Reshaping a minibinder for a Chloroflexota cupin

The target is a cupin type-2 domain-containing protein from Chloroflexota. The site is built mostly from beta strands, with adjoining loops.

Target sequence: MKKLKATIHKFSGHWPLKLRWENQRSRDYHASHVSSVSETWLIGKPEGAENFAMRYYKVGEEGFSRKEQHPYDHGILILHGQGLVHLGDSDHPISQGDVVYIPADMEHQLINTSQEPLGFLCIIPARREKNGAVVWADENIVFD

Starting binder, 63 residues: NKKEIRRRIRRILLRLIRFLIKLMGSDDPEVRRIAARLFRIVAKFLRKLNEEDDKDSGGPIAV

None of these binders has been made or tested, so all structures and binding effects are predictions.

The binder has two helices and a C-terminal tail. The first helix lies along target E62 and T113, the second crosses target D91 and F64, and the tail reaches past target Y29 toward H70, H74 and H108. Each design is compared with the parent sequence, meaning the best one so far.

Carrying D54I, the complex is predicted to be about as stable as the starting one. The second-helix aspartate only grazes target R66, while isoleucine rests against target F64. That greasy contact comes with a few lost tail contacts, which may offset it. The parent stays.

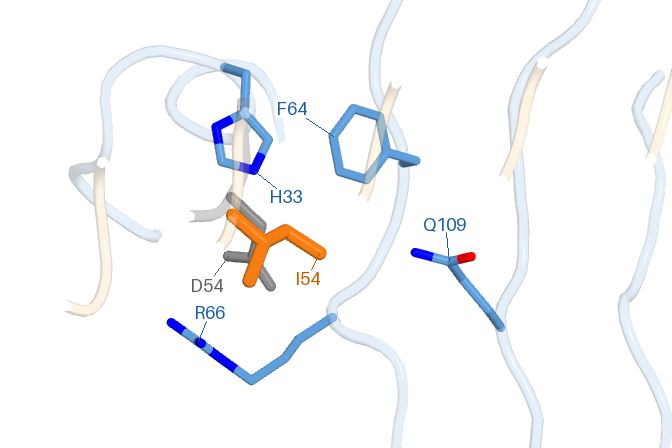
D54I near target F64 and R66, with the old side chain gray, the new one orange and target residues blue. The close-ups each come from a single predicted structure, whose polar contacts are dashed; the text goes by what most predictions agree on, which may be fewer bonds.

With K3R/G59N, predicted binding improves. In the first helix, arginine reaches target H33, where lysine had no steady partner. In the tail, asparagine trades glycine's backbone hydrogen bond to target Y29 for one to target R66, and lies against both residues. Either change could be responsible, and both are carried forward.

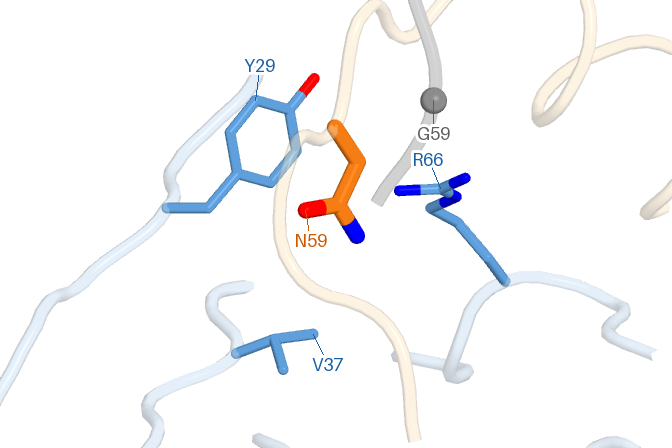
G59N with target Y29, V37 and R66.

If R47Y/D54F is engineered in, the target is expected to find a far looser partner. In the parent, binder R47 forms a salt bridge with target D91 and a hydrogen bond to H86, while binder D54 touches target F64, R66 and K67. The variant cannot be placed reliably. Two bulky rings may be hard to fit on this helix face, but their effects cannot be separated. The pair is dropped.

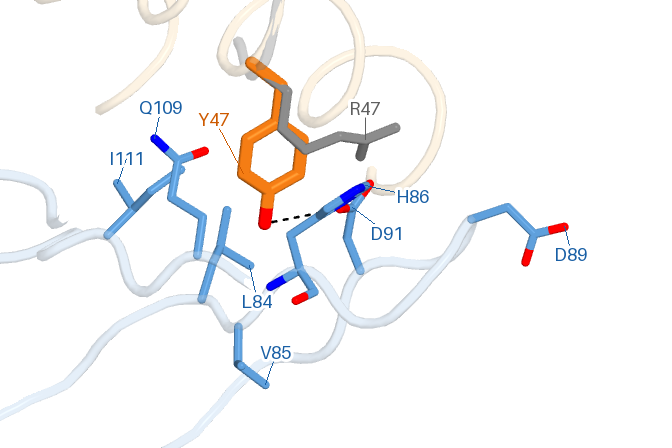
R47Y among target H86, D91 and I111.

The sequence containing R18Y/D53I is predicted to bind more loosely. Binder R18, in the first helix, hydrogen-bonds to the backbone of target T113, whereas tyrosine leans on target Q82 and S114. In the second helix, isoleucine gives up D53's contact with target H33 and only brushes F64. Losing those polar contacts may matter, though neither change is isolated. Neither is kept.

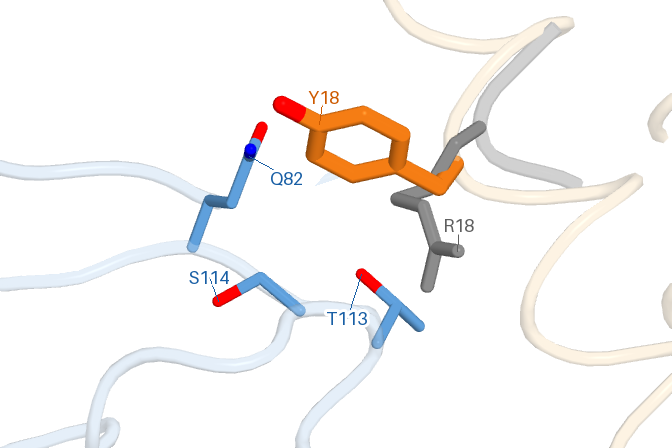
R18Y beside target Q82, T113 and S114.

With R10I, the modelled complex appears less stable than the parent's. This first-helix arginine only skims target H33, E62 and F64, and isoleucine finds no steady partner at all. A positive charge near acidic E62 may help even without a firm contact, so arginine stays.

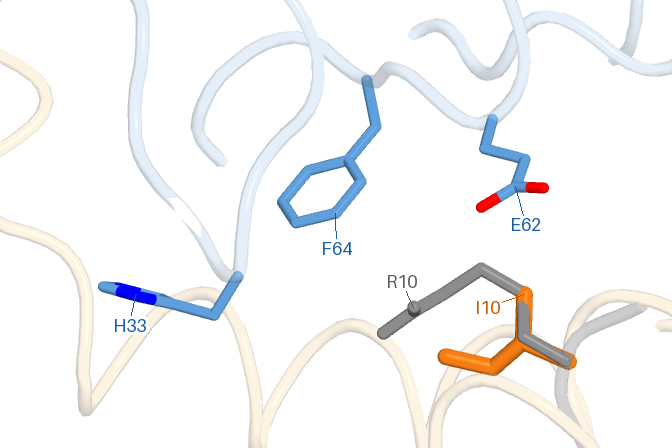
R10I near target H33, E62 and F64.

For A62G, the prediction is better binding. Removing this tail methyl group ends a contact with target E68 but preserves the backbone hydrogen bond to target Y57. Elsewhere, binder R10 gains a salt bridge with target E62, and binder S57 another hydrogen bond to target Y29. Glycine's backbone freedom may let the tail settle more comfortably. This becomes the parent sequence.

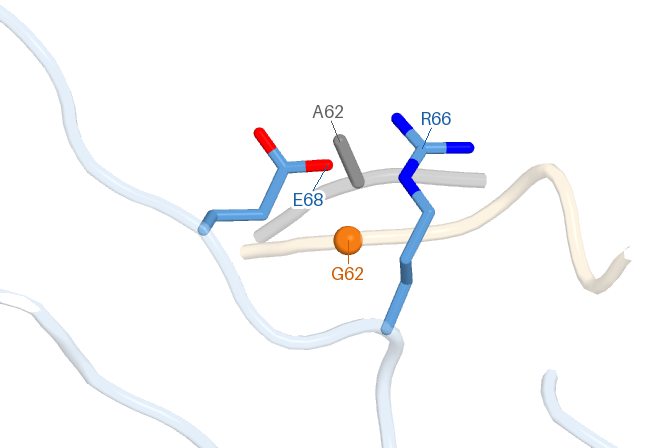
A62G next to target R66 and E68.

Adding P60F should give the target a looser partner. Phenylalanine keeps the tail's contacts with target Y29 and R66 and adds target F64, although binder D54 loses its own contact with that ring. Proline's rigidity may be worth more here than the extra surface, and it is retained.

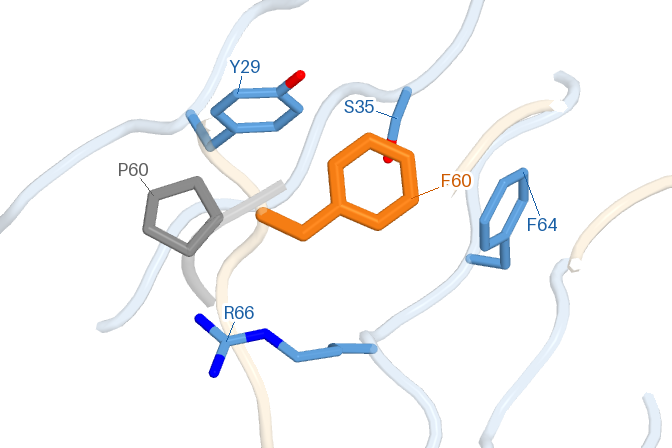
P60F with target Y29, F64 and R66.

The E51D sequence is computed to bind about as tightly as the parent. Both acids form a salt bridge from the second helix to target K67, whose flexible side chain can presumably accommodate the shorter one. The change is not adopted.

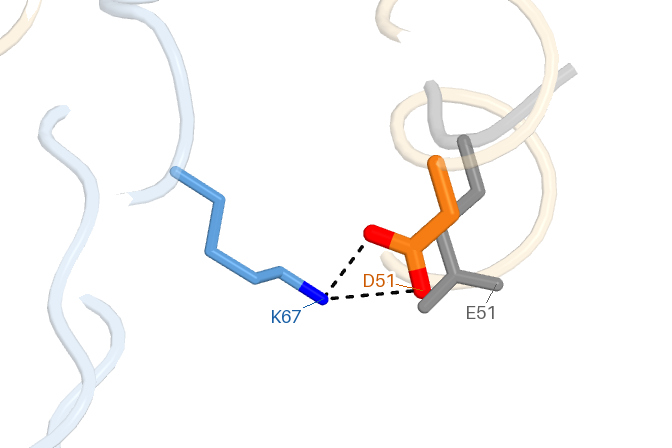
E51D facing target K67.

Carrying R11M, the complex is predicted to be less stable. Methionine still touches target E62 from the first helix, but cannot form arginine's salt bridge. Charge pairing seems to be what counts here, and R11 stays.

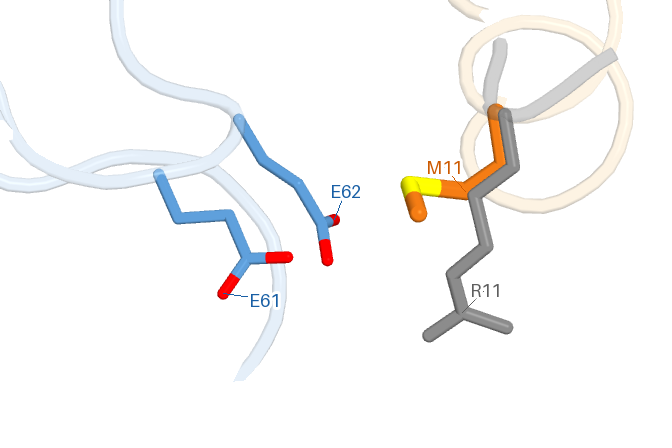
R11M beside target E61 and E62.

With S57G, predicted binding holds. Serine, at the end of the second helix, hydrogen-bonds to target Y29, while glycine hardly reaches Y29 or H33. Those bonds therefore look dispensable, but the parent is unchanged.

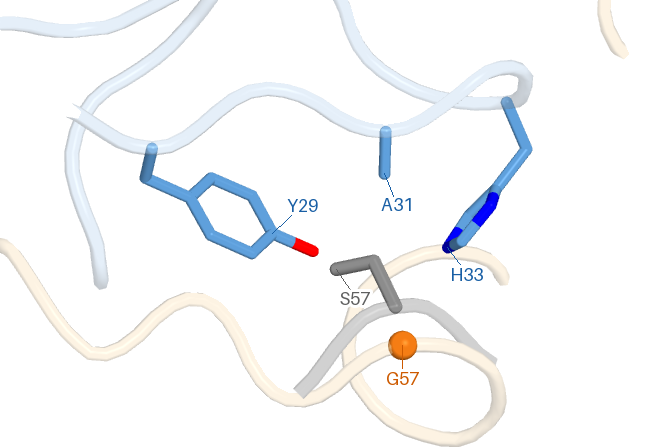
S57G near target Y29, A31 and H33.

Introducing N50K/V63A is expected to make a much looser partner. Binder N50 lies against target F64. The terminal V63 nestles among target Y57, L110, F120 and C122, with its backbone hydrogen-bonded to H70, H74 and H108. No dependable binding arrangement emerges for the variant. Alanine may underfill that pocket, but the lysine could also be at fault. Both are discarded.

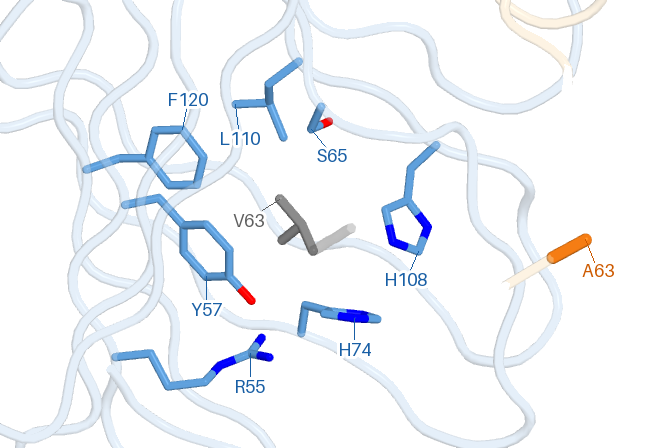
V63A, laid onto the earlier design's pose, among target Y57, H74, H108, L110 and F120.

The D53A sequence binds with about the same predicted tightness. Aspartate touches target V34 in this parent, and alanine touches F64 instead. Binder R10's salt bridge disappears too, so that bond alone seems a poor guide to the outcome. The tolerance here hints that R18Y caused the R18Y/D53I loss, although isoleucine is bulkier than alanine. The parent stays.

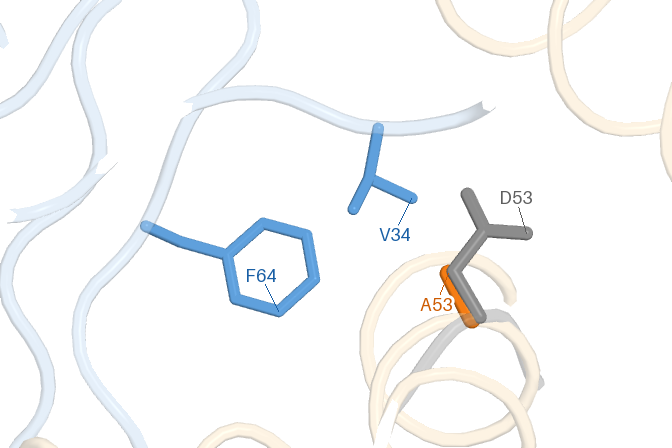
D53A with target V34 and F64.

Carrying R47L/P60F, the modelled complex appears as stable as the parent's. Leucine gives up the polar bonds to target H86 and D91 but lies against both, and against I111. Phenylalanine keeps proline's contacts with target Y29 and R66. Since P60F alone is unfavorable, leucine may be compensating, and the salt bridge at position 47 seems replaceable. The pair is not kept.

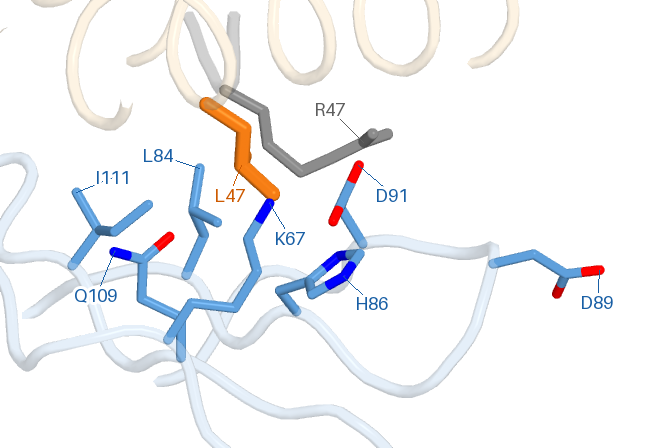
R47L among target H86, D91 and I111.

For R3Q, binding is predicted to hold. Glutamine nearly loses arginine's contact with target H33, at no clear cost. This suggests that G59N supplied more of the earlier joint gain. Binder R3 remains.

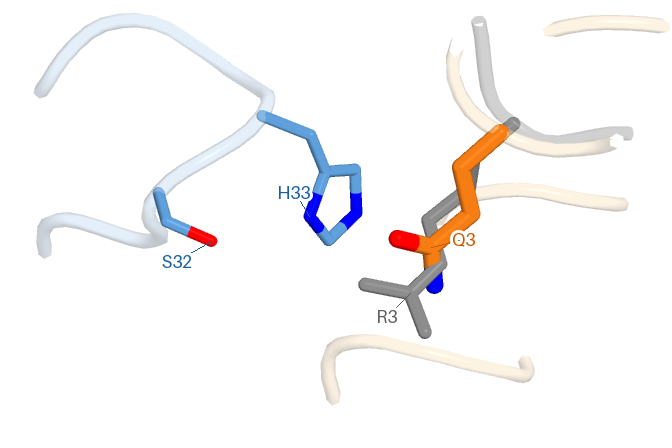
R3Q beside target S32 and H33.

If L14F is built in, the target should find a looser partner. The larger first-helix side chain keeps target E62 and T113 and adds I111, while binder S57 loses some of its hold on target Y29. The contacts do not clearly explain the decline, though the ring may nudge the helix out of place. Leucine stays.

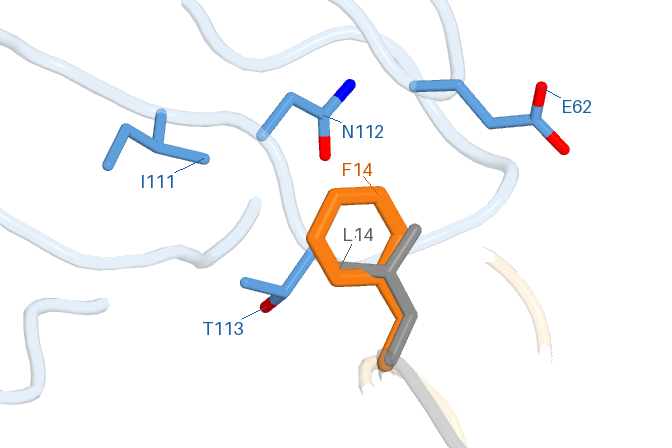
L14F with target E62, I111 and T113.

The sequence containing R40Q is predicted to bind more tightly. Arginine at this second-helix position has no steady target contact, whereas glutamine lies against target D91 and hydrogen-bonds to its backbone. Binder I17 and R18 also close up against target T113, and binder M24 against P93. The shorter amide seems better placed to reach the exposed backbone, and it joins the parent sequence.

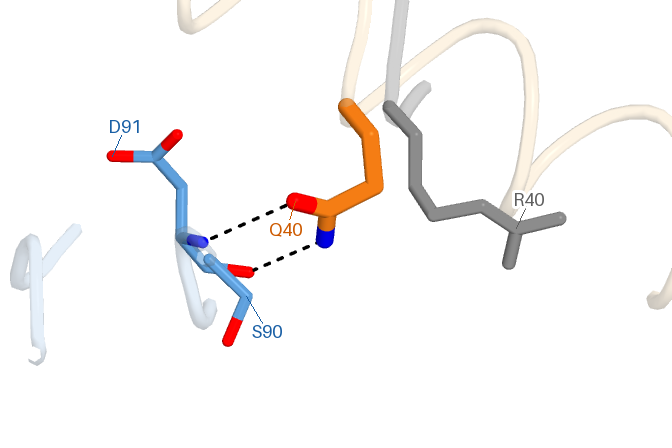
R40Q next to target S90 and D91.

With D54L/N59T, the computed complex is about as stable as the parent's. Leucine keeps target F64 and adds V34. Threonine touches target R66, giving up asparagine's contact with Y29 and its hydrogen bond to the F64 backbone. Gains and losses may balance, and the parent stays.

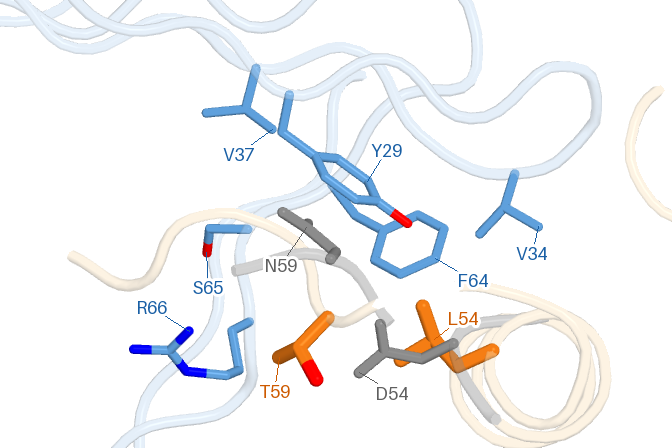
D54L/N59T with target Y29, V34, F64 and R66.

The best design overall carries K3R/R40Q/G59N/A62G. It is predicted to bind far better than the start, with a confidently modelled interface.

Final sequence: NKREIRRRIRRILLRLIRFLIKLMGSDDPEVRRIAARLFQIVAKFLRKLNEEDDKDSGNPIGV

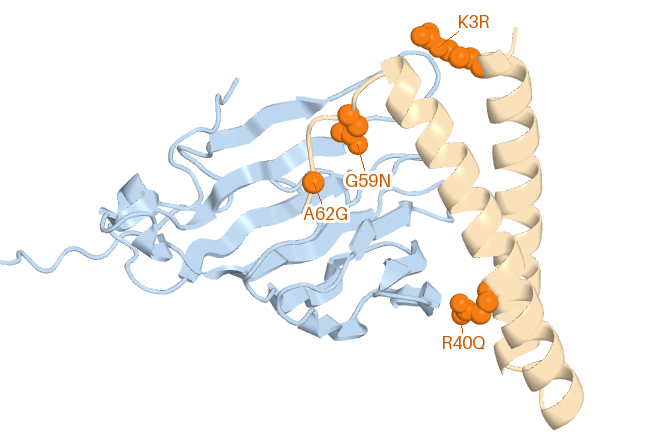
The final complex, with the target pale blue, the binder pale orange and side chains that differ from the start as orange spheres.

For this target, the predictions favor a first helix with arginines at 10 and 11 facing target E62, leucine at 14, and probably arginine at 18 for the T113 backbone. On the second helix, they favor glutamine at 40 for the backbone of target D91. Position 47 seems to accept arginine or leucine, and either acid at 51 pairs with target K67. Binder I21, M24 and F39 cover target P93, though they are never varied.

In the tail, the predictions favor proline at 60, glycine at 62 and probably asparagine at 59. Binder I61 lies against the strands around target Y29, and V63 fills the hydrophobic pocket beside the histidines, so both are sensible to keep, although neither is varied alone.

Positions 3, 53, 54 and 57 tolerate some substitution. The changes to avoid are hydrophobic replacements at 10 or 11 and the pairs R47Y/D54F, R18Y/D53I and N50K/V63A. Phenylalanine alone at 14 or 60 is also disfavored: it touches more of the target, yet predicted binding falls.